The target is a bacterial transketolase C-terminal domain-containing protein.

Target sequence: MTEGPVPEEEYVIDFGKGDVKRAGKDVTLIAWGGMVAKSLAVADDLARENIDVEVVDPRTLVPLDRDLLIESVKKTEHVVIAQEAVRRGGVASDLASIIQEEAFDYLDAPIQIVAGKNTPIPYNKSLESSCIPQEEDIAAGVKRAVYADQPVEDLS

Starting binder, a 64-residue minibinder: SNMTPEEQKEEMLELIEDMGPDFLKNKELIKRFLALYDYLFSVDPKLGRAFWQGEVKIRKKFKQ

Predicted complex (target, then binder):
């Protein structure tokens, strides 16, 4: 009898569990890794502007906690995905495709992706930091998602 | 001859409106909508936004 090993089915379930880092009602901000702390700071800042951001960390991308993401999206109807990697080099587009396939009729606006800038690898810390999404980039993405409900005529 | 991006937008929105609730049941048409959105946005972000907002407006008429 093995006391230590977890059965494979339990192991898969543990890997597939995400986490709601901050509950909110206006927009789902999906973030992982180094983007979580920045996303939480943005959510706190935007609360002062009456934007209630739900921050969701999927924790694993394979397997993905689909139920967590879809239930959040159905509630908020607006989605931002923040990733440290450049758009081409990350998984945010795959997440967007999953959400669009499973919850399209709940999306009041296109999914916003905030991703790293597509630049050569910086050789110093200051240049590297400018390539990675900052709080202001994430906040702009959230505002694009939330305010995209307005008619185009009103937005011109 | 080729349709302009604006004409492509109007044609798709007309199809969506004609189909009504059946549009939301058709995964292939939803994929075509999403692909057209990506294209229109690449041409002009305002055009892409107008396209998506047009679909949401139609969708809300028949989702009630």
């Amino acid at each position: 009898m093995t006391e230590g090993p977890v059965p494979e089915e339990e192991y898969v379930i543990d890997f597939g569990k995400g986490d709601v880092k901050r509950a909110g009602k206006d927009v789902t901000l999906i973030a992982w890794g180094g983007m979580v702390a920045k996303s939480l700071a943005v959510a706190d800042d935007l609360a002062r502007e009456n934007i209630d951001v739900e921050v969701v960390d999927p924790r694993t991308l394979v397997p993905l906690d689909r139920d967590l993401l879809i239930e959040s999206v159905k509630k908020t109807e607006h989605v931002v995905i923040a990733q440290e990697a450049v758009r081409r080099g990350g998984v945010a587009s795959d997440l967007a495709s999953i959400i669009q396939e499973e919850a399209f009729d709940y999306l009041d606006a296109p999914i916003q992706i905030v991703a790293g800038k597509n630049t050569p690898i910086p050789y110093n810390k200051s240049l590297e930091s400018s390539c990675i999404p900052q709080e202001e980039d994430i906040a702009a993405g959230v505002k694009r998602a939330v305010y995209a409900d307005q008619p185009v005529e009103d937005l011109s | 001859s080729n349709m302009t991006p604006e004409e492509q937008k109007e044609e798709m929105l007309e199809l969506i409106e004609d189909m009504g609730p059946d549009f939301l049941k058709n995964k292939e048409l939803i994929k075509r909508f999403l692909a057209l959105y990506d294209y229109l946005f690449s041409v002009d972000p305002k055009l892409g936004r107008a396209f998506w907002q047009g679909e949401v407006k139609i969708r809300k008429k028949f989702k009630q």

All structures and binding changes here come from computational prediction, not from lab measurement.

The first candidate is L24F+Y37H. Binder L24, in helix 2, rests against target F104 and D105, and Y37, in helix 3, against target P110. Applied to this binder, the pair is predicted to be very detrimental to binding. No reliable pose emerges, so neither swap can be singled out.

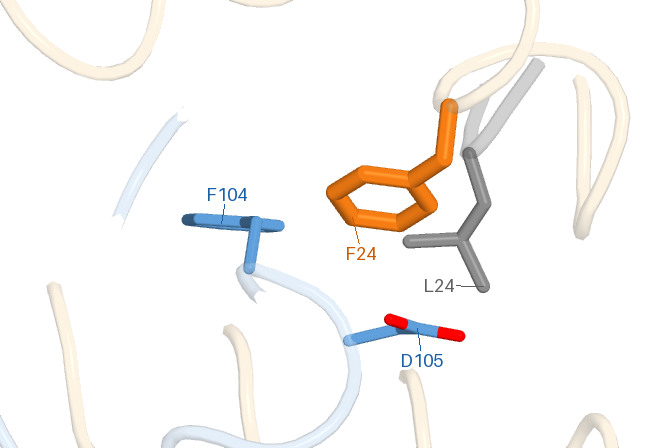
L24F laid onto the parent's pose near target F104 and D105, with the old side chain gray, the new one orange and target residues blue. These views use one predicted model apiece and draw its polar contacts as dashes; the text goes by what most predictions agree on, which may be fewer bonds.

Next is R59K, in helix 4. The arginine hydrogen-bonds to the backbone of target D105 and L107 and forms a salt bridge with D108. Checked in silico, it looks like a major downgrade, with no dependable placement. Lysine keeps the charge, so what matters is probably arginine's reach and its ability to donate hydrogen bonds in several directions.

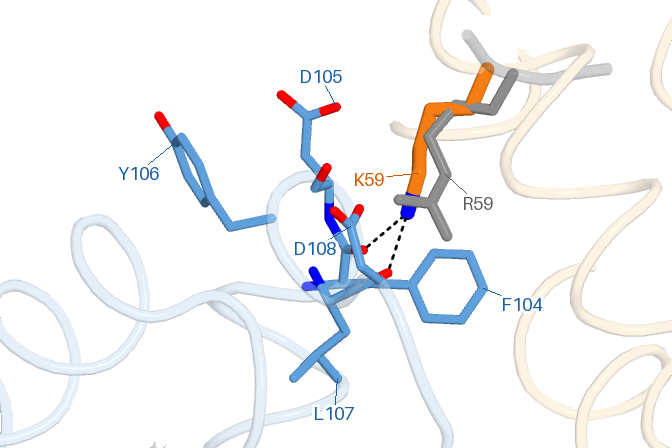
R59K beside target residues F104 to D108.

L24N+L34N+W52I+E55Y changes residues that all touch target F104. Binder L24 also meets target D105, L34 in helix 3 meets Q100, and W52, near E55 in helix 4, lies across L107, A109 and P110. In this variant the predicted hold is far weaker and the pose uncertain. Losing so much nonpolar surface around F104 is a plausible cause, though the swaps cannot be separated.

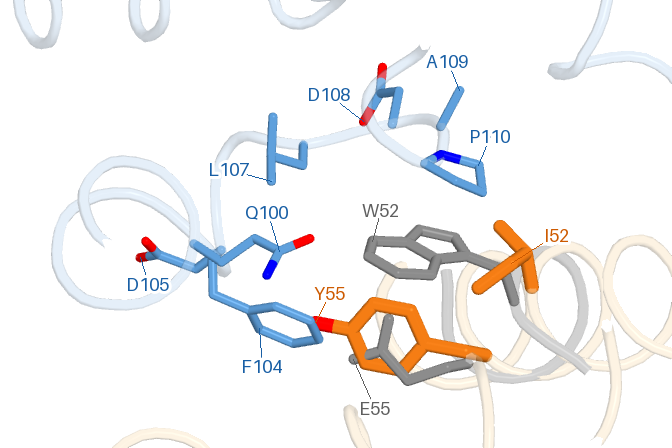
W52I and E55Y laid onto the parent's pose near target F104, L107, A109 and P110.

E55V+K63N alters helix 4, where E55 leans on target F104 and K63 hydrogen-bonds to the backbone of target D105. Think of it as a large downgrade to predicted binding. The model cannot settle on a pose. Both new side chains are shorter and may fall short of their partners.

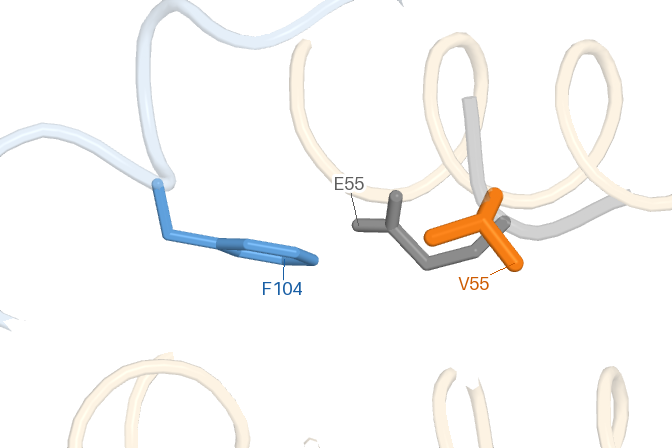
E55V beside target F104.

F33S replaces a helix 3 ring that sits against target F104. This swap is predicted to be detrimental to binding. Serine makes no lasting contact, and binder W52 also leaves F104, gaining a hydrogen bond to the target D108 backbone, while binder R59 moves against F104. The phenylalanine seems to help organize the nonpolar cluster there.

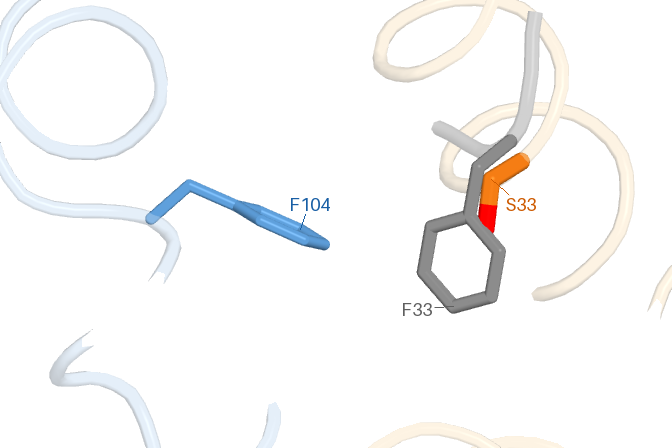
F33S beside target F104.

K27N+F33Y also changes helix 3, where K27 grazes target E101 and F33 meets target F104. In silico it looks like a severe downgrade, leaving no trustworthy pose. The added hydroxyl may sit badly in a nonpolar site, or the lost positive charge near E101 may matter.

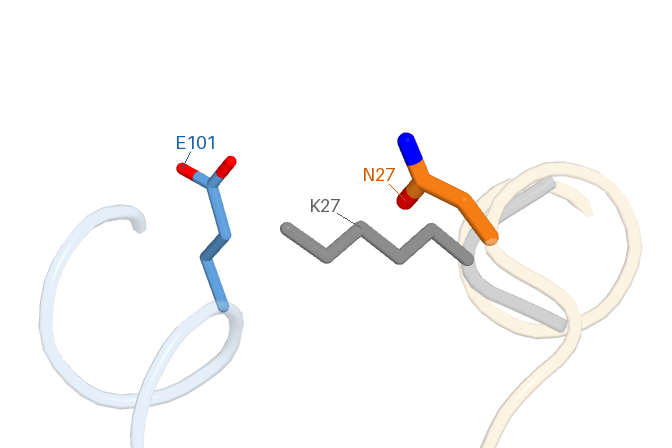
K27N laid onto the parent's pose near target E101.

L24F+K60R changes the leucine against target F104 and D105, and the helix 4 lysine paired with target D108. The binder's modelled hold is stronger, and this candidate becomes the parent. F24 keeps the same neighbors and R60 keeps the salt bridge. A broader ring or a better-placed charge could explain the gain. Either way, F24 is tolerated here, although it was part of the first candidate.

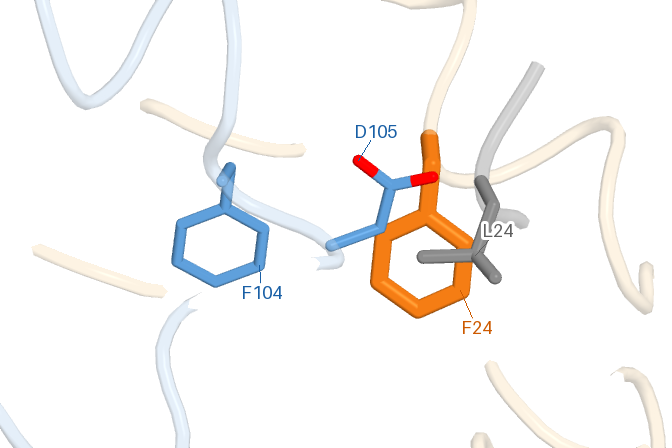
L24F beside target F104 and D105.

E55M replaces a glutamate that, in this parent, only brushes target F104 and L107. Think of it as an upgrade to predicted binding, and it is carried forward. Methionine settles against F104. A long, flexible, nonpolar side chain probably suits that ring better than a carboxylate does, especially near acidic target residues.

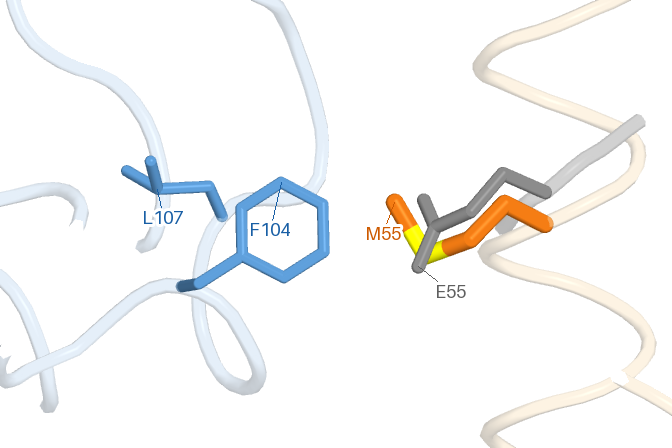
E55M beside target F104 and L107.

F24R exchanges the ring against target F104 and D105 for a positive charge. It is predicted to be strongly detrimental to binding. R24 touches D105 but gives up F104, which binder F23 now contacts. Binder R59 gains a hydrogen bond to the F104 backbone, but binder R49 and W52 lose theirs to target Q150 and L107. Covering F104 appears to matter more here than offering D105 a countercharge.

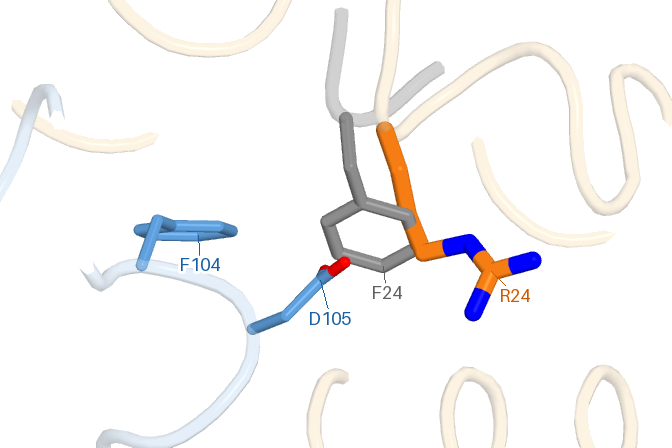
F24R beside target F104 and D105.

In F33W+L34M+Q53Y+K63N, the old F33 and L34 touch target F104, and L34 also touches Q100. In helix 4, Q53 skims target D149, and K63 skims D105 and Y106. Computationally, this looks like a steep downgrade. W33 and M34 still reach F104, but the Q100 contact goes and N63 has no stable partner. Y53 meets target A109, A148 and D149 and hydrogen-bonds to the A148 backbone. Those added contacts do not rescue it, and no single swap can be blamed.

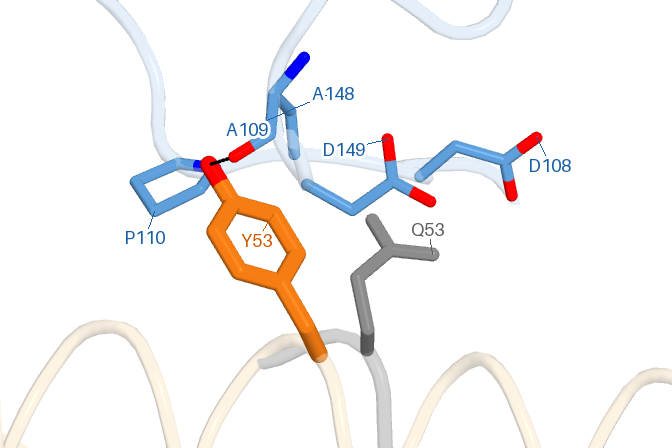
Q53Y among target D108, A109, P110, A148 and D149.

K9M+K61E changes lysines in helices 1 and 4, neither in sustained contact with the target. The predicted hold is essentially unchanged, and the parent stays. The new residues make no contact either, which likely explains the indifference.

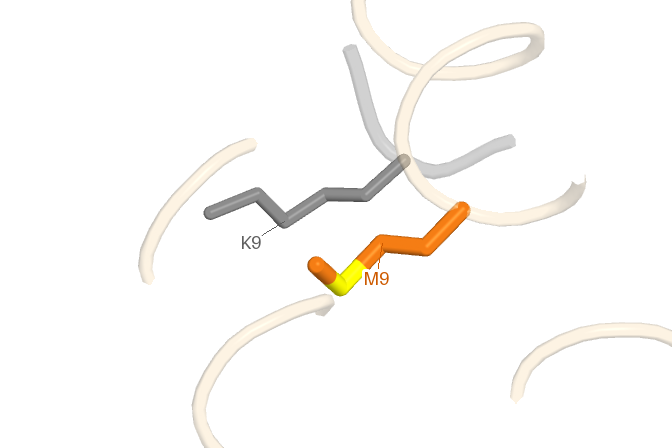
K9M, with no target residue close enough to draw.

R59T replaces the arginine that bonds to the backbone of target D105 and L107, lies against D105 and Y106, and pairs with D108. Think of it as a large downgrade to computed binding. Threonine only touches D105, the binder shifts, and binder R49 loses its hydrogen bond to target Q150. Taken with the lysine result, this suggests that arginine anchors the pose.

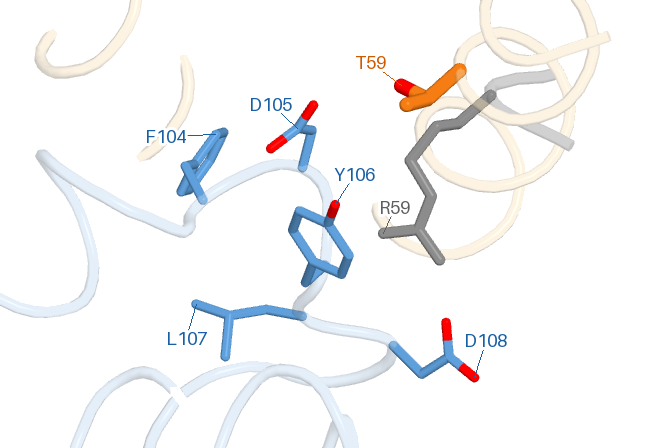
R59T beside target residues F104 to D108.

In E6L+L15I+Y37H+K61E, only the old Y37 has a steady partner, target P110. Binder E6 and L15 sit in helix 1, and K61 in helix 4. The set is predicted to be beneficial for binding and becomes the parent. H37 stays against P110, L6 just reaches target L155, and I15 and E61 make no steady contact. These contacts do not explain the gain. The binder now carries both swaps of the first candidate, so that result reflected either its sequence background or uncertainty in the prediction.

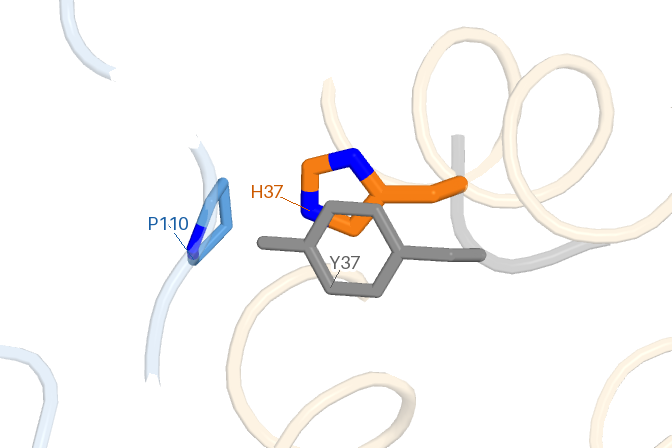
Y37H beside target P110.

L6M changes the helix 1 leucine that brushes target L155. In silico it looks like a wash, and leucine stays. Methionine loses that faint contact, suggesting it contributed little.

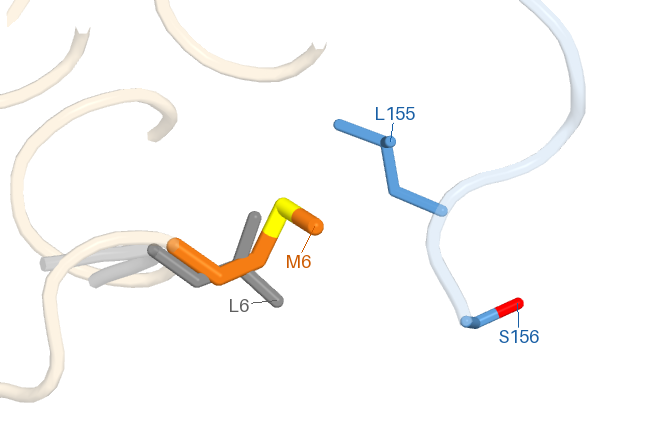
L6M near target L155 and S156.

K9M, now alone, again replaces a helix 1 lysine with no steady target partner. The modelled hold is about the same, so the swap is not kept. Methionine also stays clear of the target, as expected for a position outside the interface.

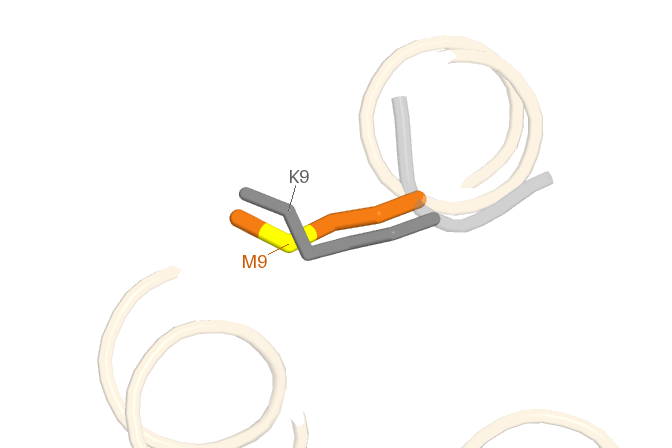
K9M, with no target residue within drawing range.

H37I+R49Y replaces the histidine against target P110 and a helix 4 arginine that touches target V152 and hydrogen-bonds to the backbone of Y147 and Q150. Think of it as a major downgrade to predicted binding. I37 loses P110, which binder F41 and Y49 now touch. Y49 also meets target A148 and hydrogen-bonds to Q112, but the arginine's backbone bonds are gone, and binder K46 leaves V152. Losing those bonds, the ring at 37, or both could be responsible.

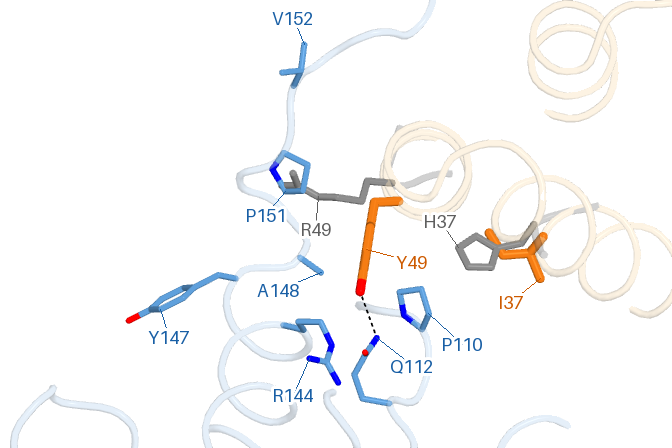
R49Y and H37I near target P110, Q112, Y147, A148 and V152.

The best design is therefore the parent carrying E6L+L15I+L24F+Y37H+E55M+K60R+K61E. It is predicted to bind far better than the start, and its interface is modelled with confidence.

Final sequence: SNMTPLEQKEEMLEIIEDMGPDFFKNKELIKRFLALHDYLFSVDPKLGRAFWQGMVKIRREFKQ

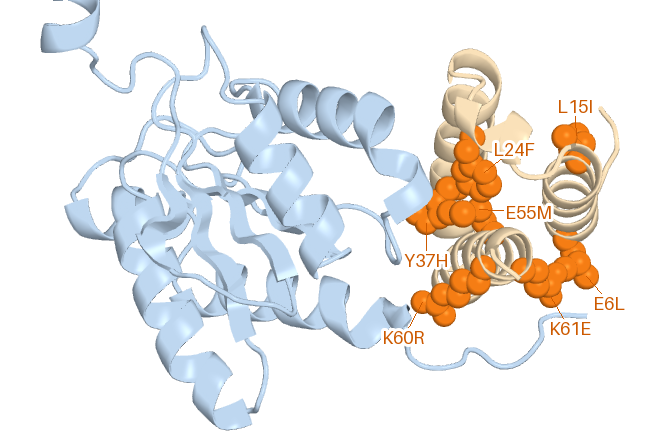
The final complex, with the target pale blue, the binder pale orange and side chains that differ from the start as orange spheres.

The predictions favor, above all, a nonpolar enclosure for target F104, built from binder F24, I30, F33, L34, W52 and M55, with W52 extending over the target's L107 to P110 loop. Single swaps support methionine over glutamate at 55, and argue against serine at 33 or arginine at 24. Beside that cluster, the models favor arginine at 59 to grip the target's D105 and L107 backbone and pair with D108; neither lysine nor threonine substitutes. Binder R60 adds another positive partner for D108.

The best designs also keep a ring at binder position 37 against target P110, and hydrogen-bond donors at 49 and 53 for the backbone of target Y147, A148 and Q150, while binder K46, L47 and A50 cover target V152 and L155. Support for these is less direct, since none was changed alone. Binder positions 6, 9 and 61 appear tolerant. What the predictions disfavor is uncovering F104 or giving up backbone hydrogen bonds, even when new contacts appear elsewhere.